Researcher: The surface this nanobody covers is a strand and the neighbouring helix of an ASCH domain-containing protein from Desulfurella.

Target: MIAKENLKTIICQKAQDLEVGQYLDIRSYKRNRSVLLVRLQDSYRLIENGFRKLDINLDFDGLKAILKIIERIEFPRSHTIRIYKMDNFDETKMNLKRKKL

Starting nanobody: QVQLVESGGGSVQAGGSLRLSCVASGDTFRIYAVGWFRQAPGKEREGVAALNPLVDKTYYADSVKGRFTVSLDNAKNTVYLQMNSLKPEDTALYYCAASTVLFGGKRAPSRYDYWGQGTQVTVSA

The two are predicted to dock like this:
Amino acid sequence: MIAKENLKTIICQKAQDLEVGQYLDIRSYKRNRSVLLVRLQDSYRLIENGFRKLDINLDFDGLKAILKIIERIEFPRSHTIRIYKMDNFDETKMNLKRKKL
Amino acid sequence: QVQLVESGGGSVQAGGSLRLSCVASGDTFRIYAVGWFRQAPGKEREGVAALNPLVDKTYYADSVKGRFTVSLDNAKNTVYLQMNSLKPEDTALYYCAASTVLFGGKRAPSRYDYWGQGTQVTVSA
């Protein structure tokens, strides 16, 4: 879990460390809203599944631009955010429930 | 399939204004980047302005900052380029272009998937 005010910085750092096919699973504290960030060869795929539904490709500068808006839409009242680094993205991963470990 | 059609070009004296329109049709729901480009005779096509509709961000070439404004009317699927304080150097064929990838700025022409036919802008001294 991380503090919300560091969200953009930490996501951007972790996104740069992803290998192709790895992804970030970013969730609200209650795990009921999610954003997946999948590393592609020269870009990212961002999958938003919460108050808004979105599935787009973007470059790193595009990621920086959209994260402020995603924070406002999906994490408006959250003080902490859950981030998991995951391997082997495929379509079955889009609706995973995350339980407390 | 996305089609882009520019209009609003013409001739104007230096110091004048024109507003270009780019109407998008087809599968426009997947467009996440729009750019305006221009090409003067004997020169390379250059980026003039860019718009990211989803994040409401705009970008401009240094040569047009403060004079040109890009905007979007979602209800009409139309992107505008308002060109004020026009100079003879602004004379060119103007194109709009679109991509399904969200860019964080202006990009080279090769990054855009869809192009309009162009509209001529001529600025006389």

How do they meet?

Modeller: Every structure and binding effect here is computed, with no experimental measurement behind it. Numbering is sequential along each chain, not an antibody scheme. The binder's CDR3 lies against target N57, L58 and D59, with binder R107 reaching D59 and D61. CDR1 touches target I56, while CDR2 covers target L54 and helix residues A65, I66 and I69.

Researcher: Mutations are always in the binder. The first step is V34→Y + V101→S + K106→S. Only V101 has steady contacts, against target N57 and L58.

Modeller: Predicted affinity is far lower, with no reliable pose. Serine may offer the strand too little surface, or tyrosine may crowd the nanobody's core.

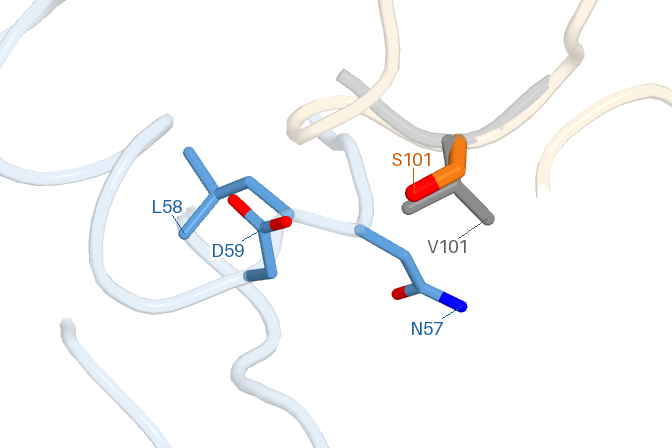
V101→S by target N57, L58 and D59, overlaid on the earlier pose, with the old side chain gray, the new orange and target residues blue. Each close-up shows one of several predicted models, with close polar atoms joined by dashes; the text follows the consensus of the predictions, so the two can differ.

Researcher: What about R111→T? This CDR3 arginine only grazes target D59.

Modeller: It is predicted to weaken binding. T111 makes no lasting contact, and binder L102 shifts from target G62 to I66. Positive charge near the acidic D59 may help even without close contact.

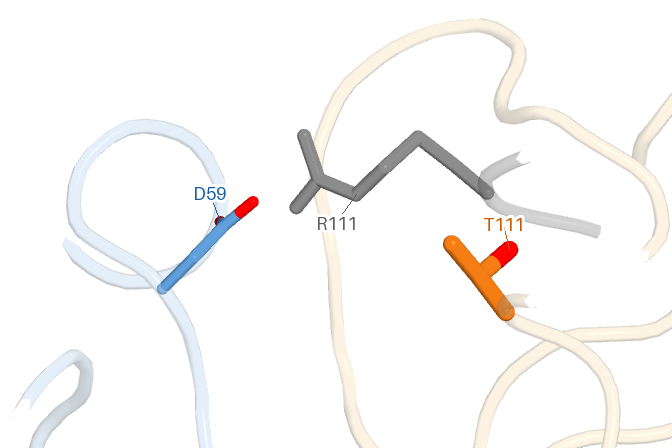
R111→T near target D59.

Researcher: And V101→W, replacing the valine against target N57 and L58?

Modeller: This is expected to be a stronger binder and becomes the current lead. Tryptophan keeps those contacts and reaches target S43, so its broad ring probably buries more surface.

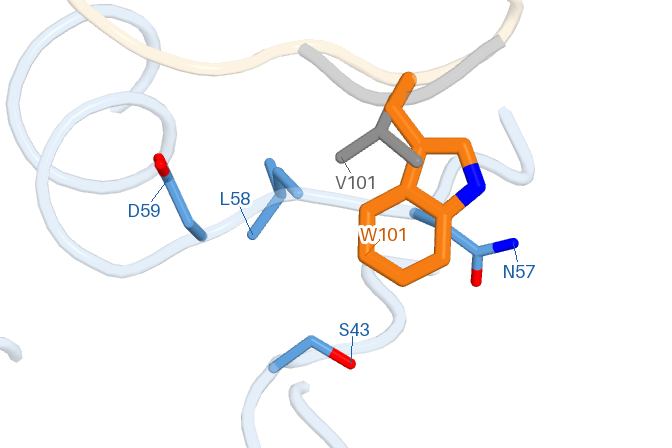
V101→W with target S43, N57, L58 and D59.

Researcher: Next is L54→M + V55→L + W101→Q. In CDR2, binder L54 meets the target's own L54, and V55 meets A65, I66 and I69. W101 covers S43, N57 and L58.

Modeller: Predicted affinity drops sharply. M54 adds target I66, but L55 loses I69 and Q101 loses S43. Poorer nonpolar packing is plausible, though no single mutation can be blamed.

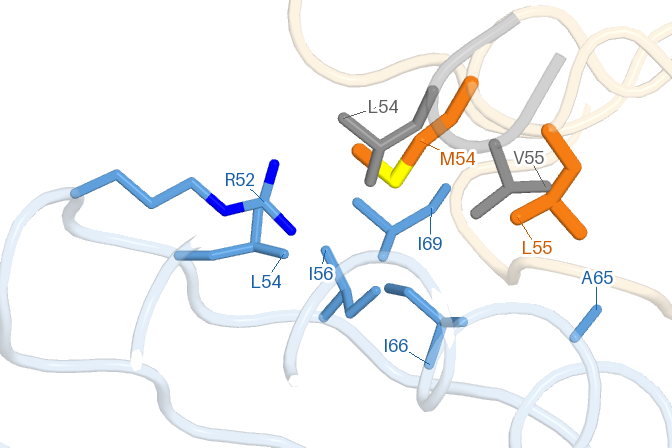
V55→L and L54→M among target L54, I56, A65, I66 and I69.

Researcher: Y59→L + L102→F + G104→P? Binder Y59 has no steady partner. L102 nestles among target I56, L58, G62 and I66, with backbone hydrogen bonds to N57 and D59. G104's backbone also bonds to D59.

Modeller: Together they are predicted to weaken binding greatly, and the pose is uncertain. Proline lacks a backbone NH to donate, and phenylalanine may be too bulky between strand and helix.

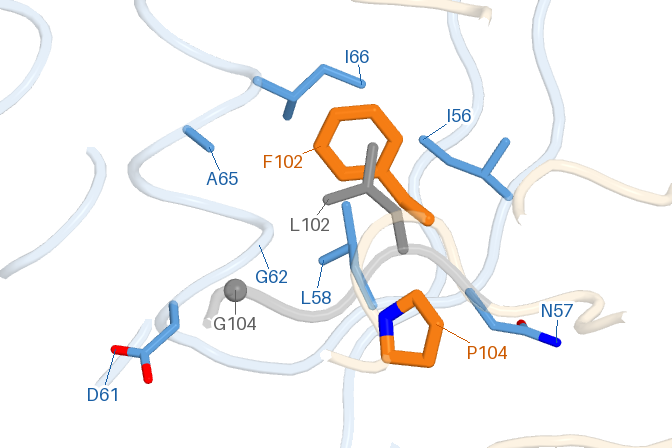
L102→F and G104→P by target N57, L58, G62 and I66.

Researcher: How about V55→E + F103→R + G104→Y? V55 rests on the target helix, F103 brushes D59 and G62, and G104 bonds to D59.

Modeller: A much weaker binder is expected, without a dependable pose. Glutamate would put charge against nonpolar helix residues, and tyrosine may strain the loop at 104.

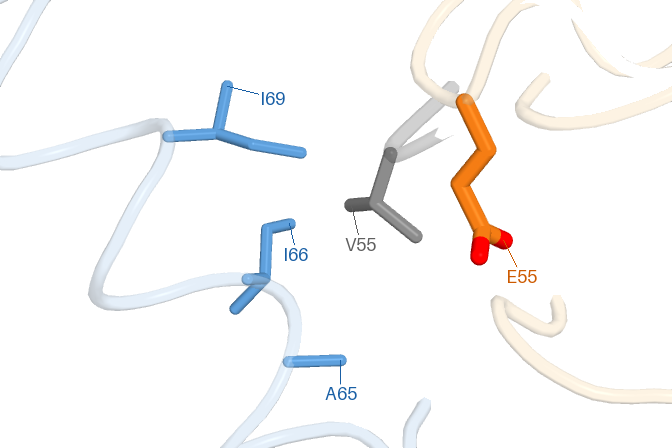
V55→E facing target A65, I66 and I69.

Researcher: Then Y32→R + T100→G + F103→I. Y32 leans on target I56, T100 skims N57, and F103 skims D59 and G62.

Modeller: Predicted affinity is lower. R32 and G100 keep the same partners, while I103 loses G62. Arginine may cover I56 less well than a ring, or glycine may loosen CDR3.

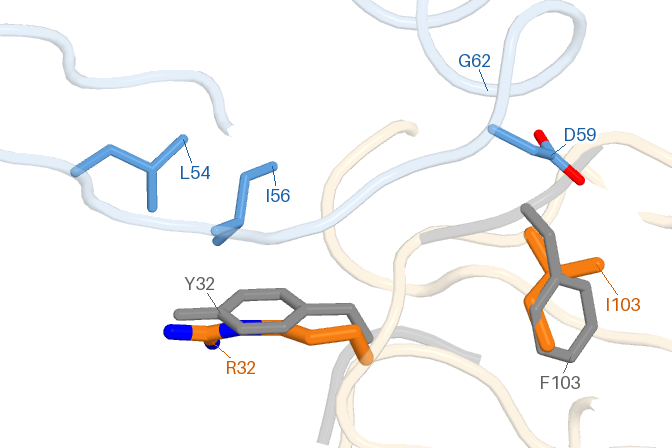
Y32→R and F103→I near target I56, D59 and G62.

Researcher: What of V55→I + Y59→F + F103→I? V55 contacts the target helix, Y59 nothing steadily, and F103 the fringe of D59 and G62.

Modeller: These are predicted to weaken binding severely, leaving no convincing pose. All are chemically mild, but even an extra methyl at 55 might crowd the helix.

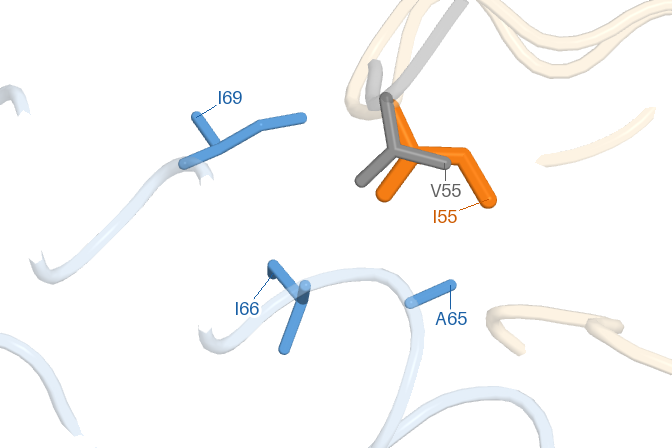
V55→I facing target A65, I66 and I69.

Researcher: Now W101→S + F103→R + R107→G. W101 lies on the target strand and S43, F103 grazes D59 and G62, and R107 forms salt bridges with D59 and D61.

Modeller: Predicted affinity is much lower, and the placement is unreliable. Removing both the ring and the charge pairing may cost too much.

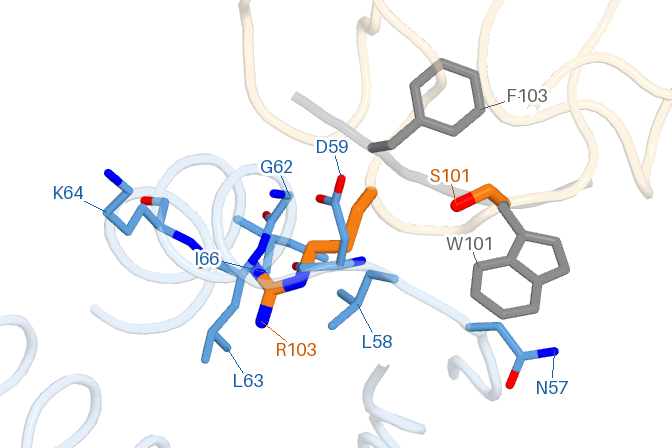
W101→S and F103→R, overlaid on the earlier pose, near target N57, L58, D59 and G62.

Researcher: T28→I + A33→R + W101→T? The CDR1 pair has no steady target contact, while W101 covers S43, N57 and L58.

Modeller: Expect a far weaker binder, with no trustworthy pose. A long, charged arginine may not fit alanine's space, but the contacts cannot settle the cause.

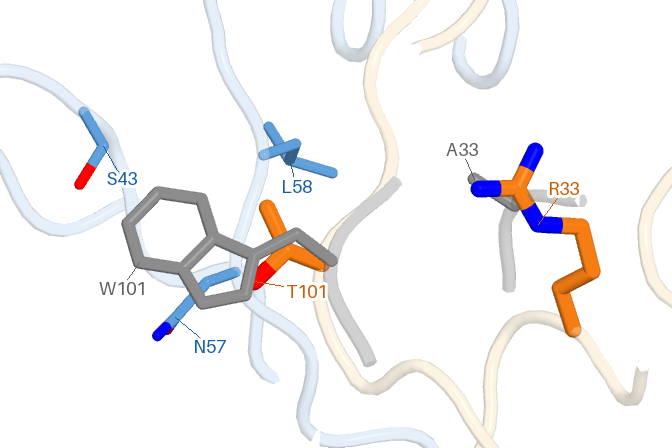
W101→T and A33→R near target S43, N57 and L58.

Researcher: Consider L54→F + W101→Y + L102→H. Binder L54 touches target L54, W101 lies along the strand, and L102 sits between strand and helix.

Modeller: The combination is predicted to weaken binding substantially, and its pose is unresolved. A polar histidine ring probably suits L102's greasy surroundings poorly, although the other mutations may contribute.

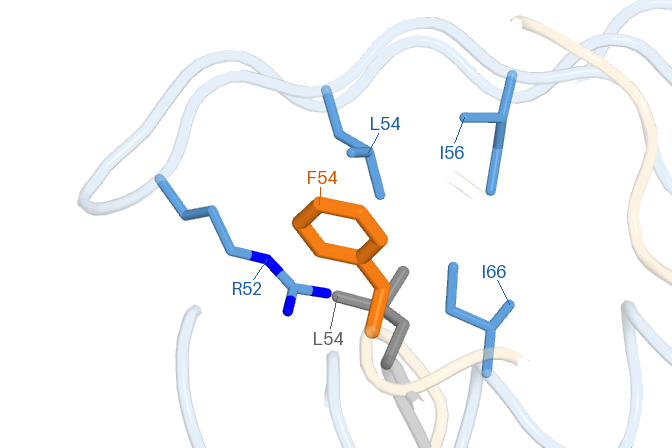
L54→F by target R52, L54, I56 and I66.

Researcher: What does F103→L do alone, given its faint contact with target D59 and G62?

Modeller: Predicted affinity falls. L103 brushes only D59, and binder R107 loses its salt bridge to D61. Position 103 may therefore influence how the loop presents its neighbours.

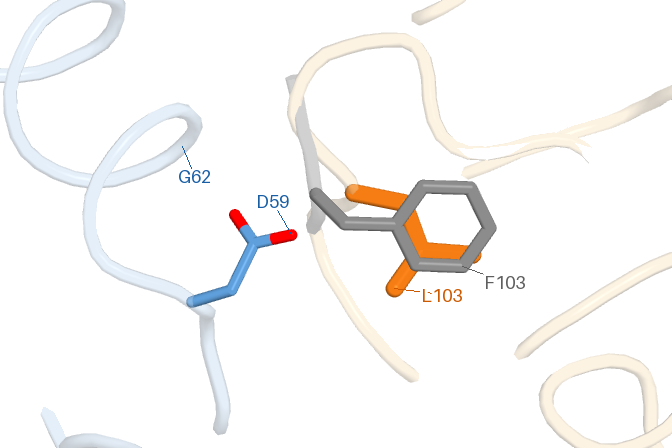
F103→L near target D59 and G62.

Researcher: Next, Y32→H + V55→A + W101→V. Y32 touches target I56, V55 touches A65, I66 and I69, and W101 touches S43, N57 and L58.

Modeller: This is predicted to strengthen binding, so it becomes the current lead. H32 keeps I56, A55 gives up I69, V101 gives up S43, and binder L54 gains I56. Smaller side chains may let the loops settle more snugly. Valine trailed tryptophan earlier, which points toward 32 or 55 without separating them.

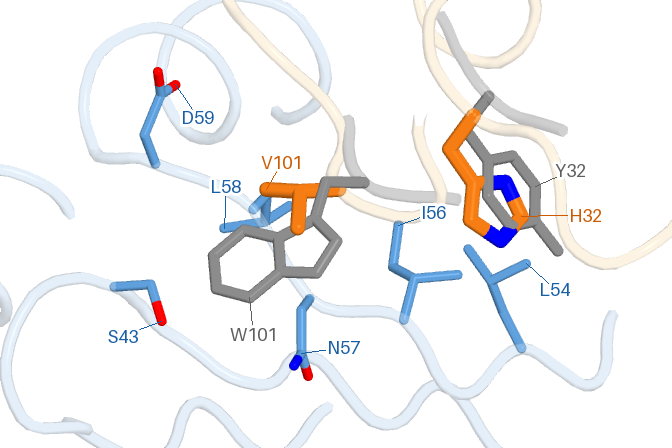
W101→V and Y32→H with target S43, I56, N57 and L58.

Researcher: And N52→L + F103→L + A108→P? N52 just reaches target A65, F103 just reaches D59 and G62, and A108 has no steady contact.

Modeller: Predicted affinity is higher, and all three join the current lead. L52 and L103 keep those light contacts, P108 makes none, and binder R107 now also rests against D61. Proline may stiffen CDR3, and leucine may suit nonpolar A65. F103→L was unfavorable alone, so it is either context-dependent or outweighed here.

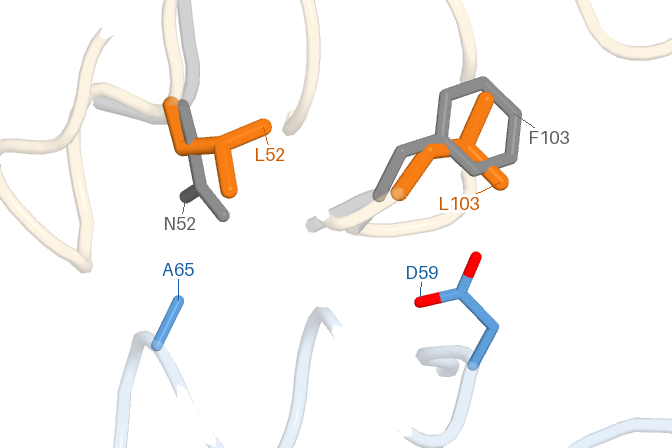
F103→L and N52→L near target D59 and A65.

Researcher: L52→V + K57→R + R107→T? Binder L52 and K57 graze target A65, and R107 pairs with D59 and D61.

Modeller: Predicted affinity is about the same, so the current lead stays. V52 loses contact, and R57 settles on A65 but approaches the like charge of target K8. T107 only brushes D59, while binder R111 forms a salt bridge to it, perhaps compensating.

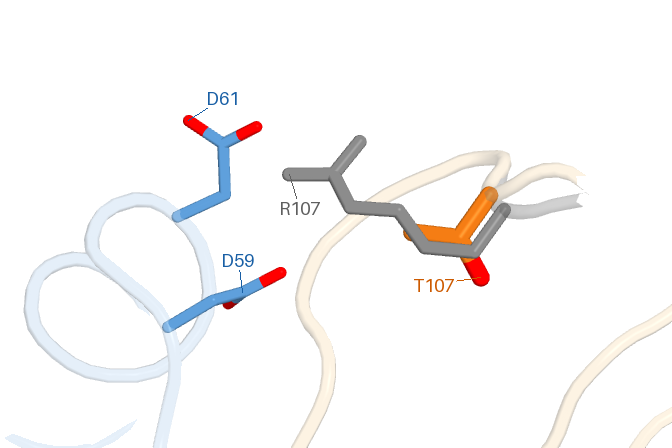
R107→T beside target D59 and D61.

Researcher: What about G104→L, where the backbone bonds to target D59?

Modeller: That alone is predicted to weaken binding drastically, with no credible pose. The loop probably needs glycine's small size or backbone freedom, consistent with the proline and tyrosine variants.

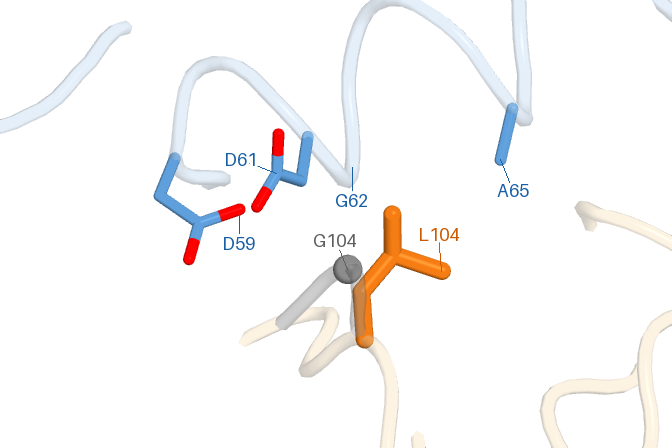
G104→L near target D59, D61, G62 and A65.

Researcher: And V101→I, against target N57 and L58?

Modeller: Predicted affinity is essentially unchanged, and valine stays. Isoleucine meets the same residues, so its extra methyl apparently adds little.

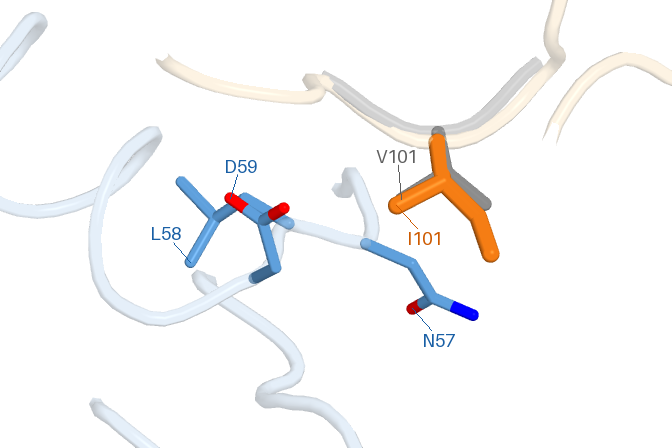
V101→I beside target N57, L58 and D59.

Researcher: L102→Y? The leucine contacts target L58 and G62, and its backbone bonds to N57 and D59.

Modeller: A far weaker binder is expected, and no pose is well supported. As with phenylalanine and histidine, a rigid ring probably fits badly here and may disrupt the backbone pairing.

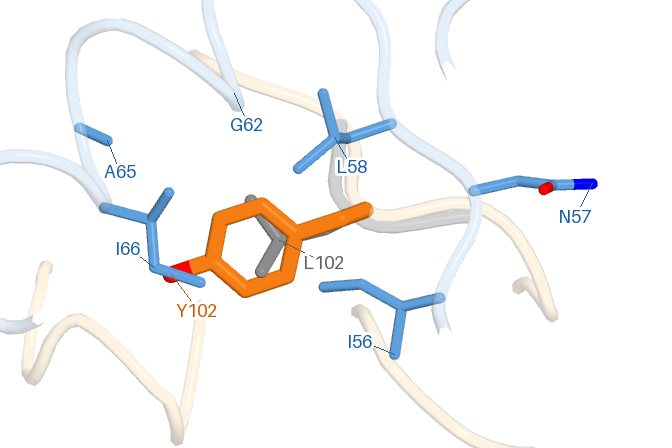
L102→Y among target I56, N57, L58, G62 and I66.

Researcher: How does V101→T fare, again starting from contact with target N57 and L58?

Modeller: Predicted affinity hardly moves, so the current lead stands. Threonine keeps L58 but loses N57, and its valine-like shape seems sufficient. That suggests the earlier threonine variant suffered from its CDR1 mutations or from losing tryptophan in that setting.

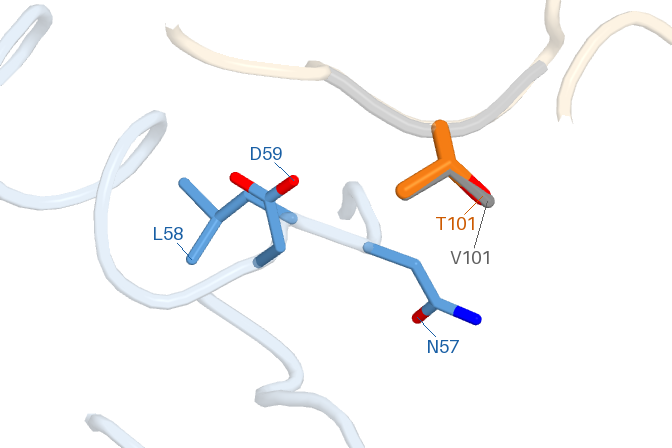
V101→T beside target N57, L58 and D59.

Researcher: Which design is best overall?

Modeller: The current lead, carrying Y32→H + N52→L + V55→A + F103→L + A108→P. Its modelled interface is confident, and its predicted affinity is far higher than at the start.

Sequence: QVQLVESGGGSVQAGGSLRLSCVASGDTFRIHAVGWFRQAPGKEREGVAALLPLADKTYYADSVKGRFTVSLDNAKNTVYLQMNSLKPEDTALYYCAASTVLLGGKRPPSRYDYWGQGTQVTVSA

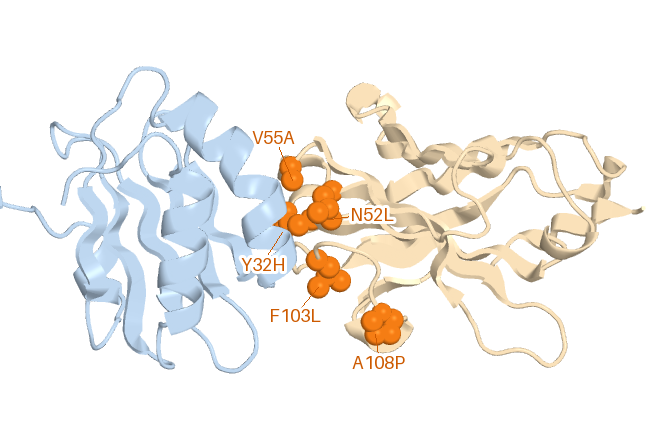
The whole final complex, with the target pale blue, the binder pale orange and side chains that differ from the start as orange spheres.

Researcher: What does this target want from a binder?

Modeller: The predictions favor a CDR3 whose backbone pairs with target N57 and D59, with leucine at binder 102 against L58 and G62, and glycine at 104. They also favor arginine near the acidic D59 and D61, supplied by 107 with apparent support from 111. Binder 101 is more tolerant: valine, isoleucine and threonine are comparable, and tryptophan helps in the starting design.

Compact packing completes the best design, with binder H32 on target I56, binder L54 on target L54 and I56, and binder A55 on A65 and I66, though these positions never change in isolation. The predictions argue against rings at 102, anything replacing glycine at 104 and, less certainly, larger or charged residues at 55.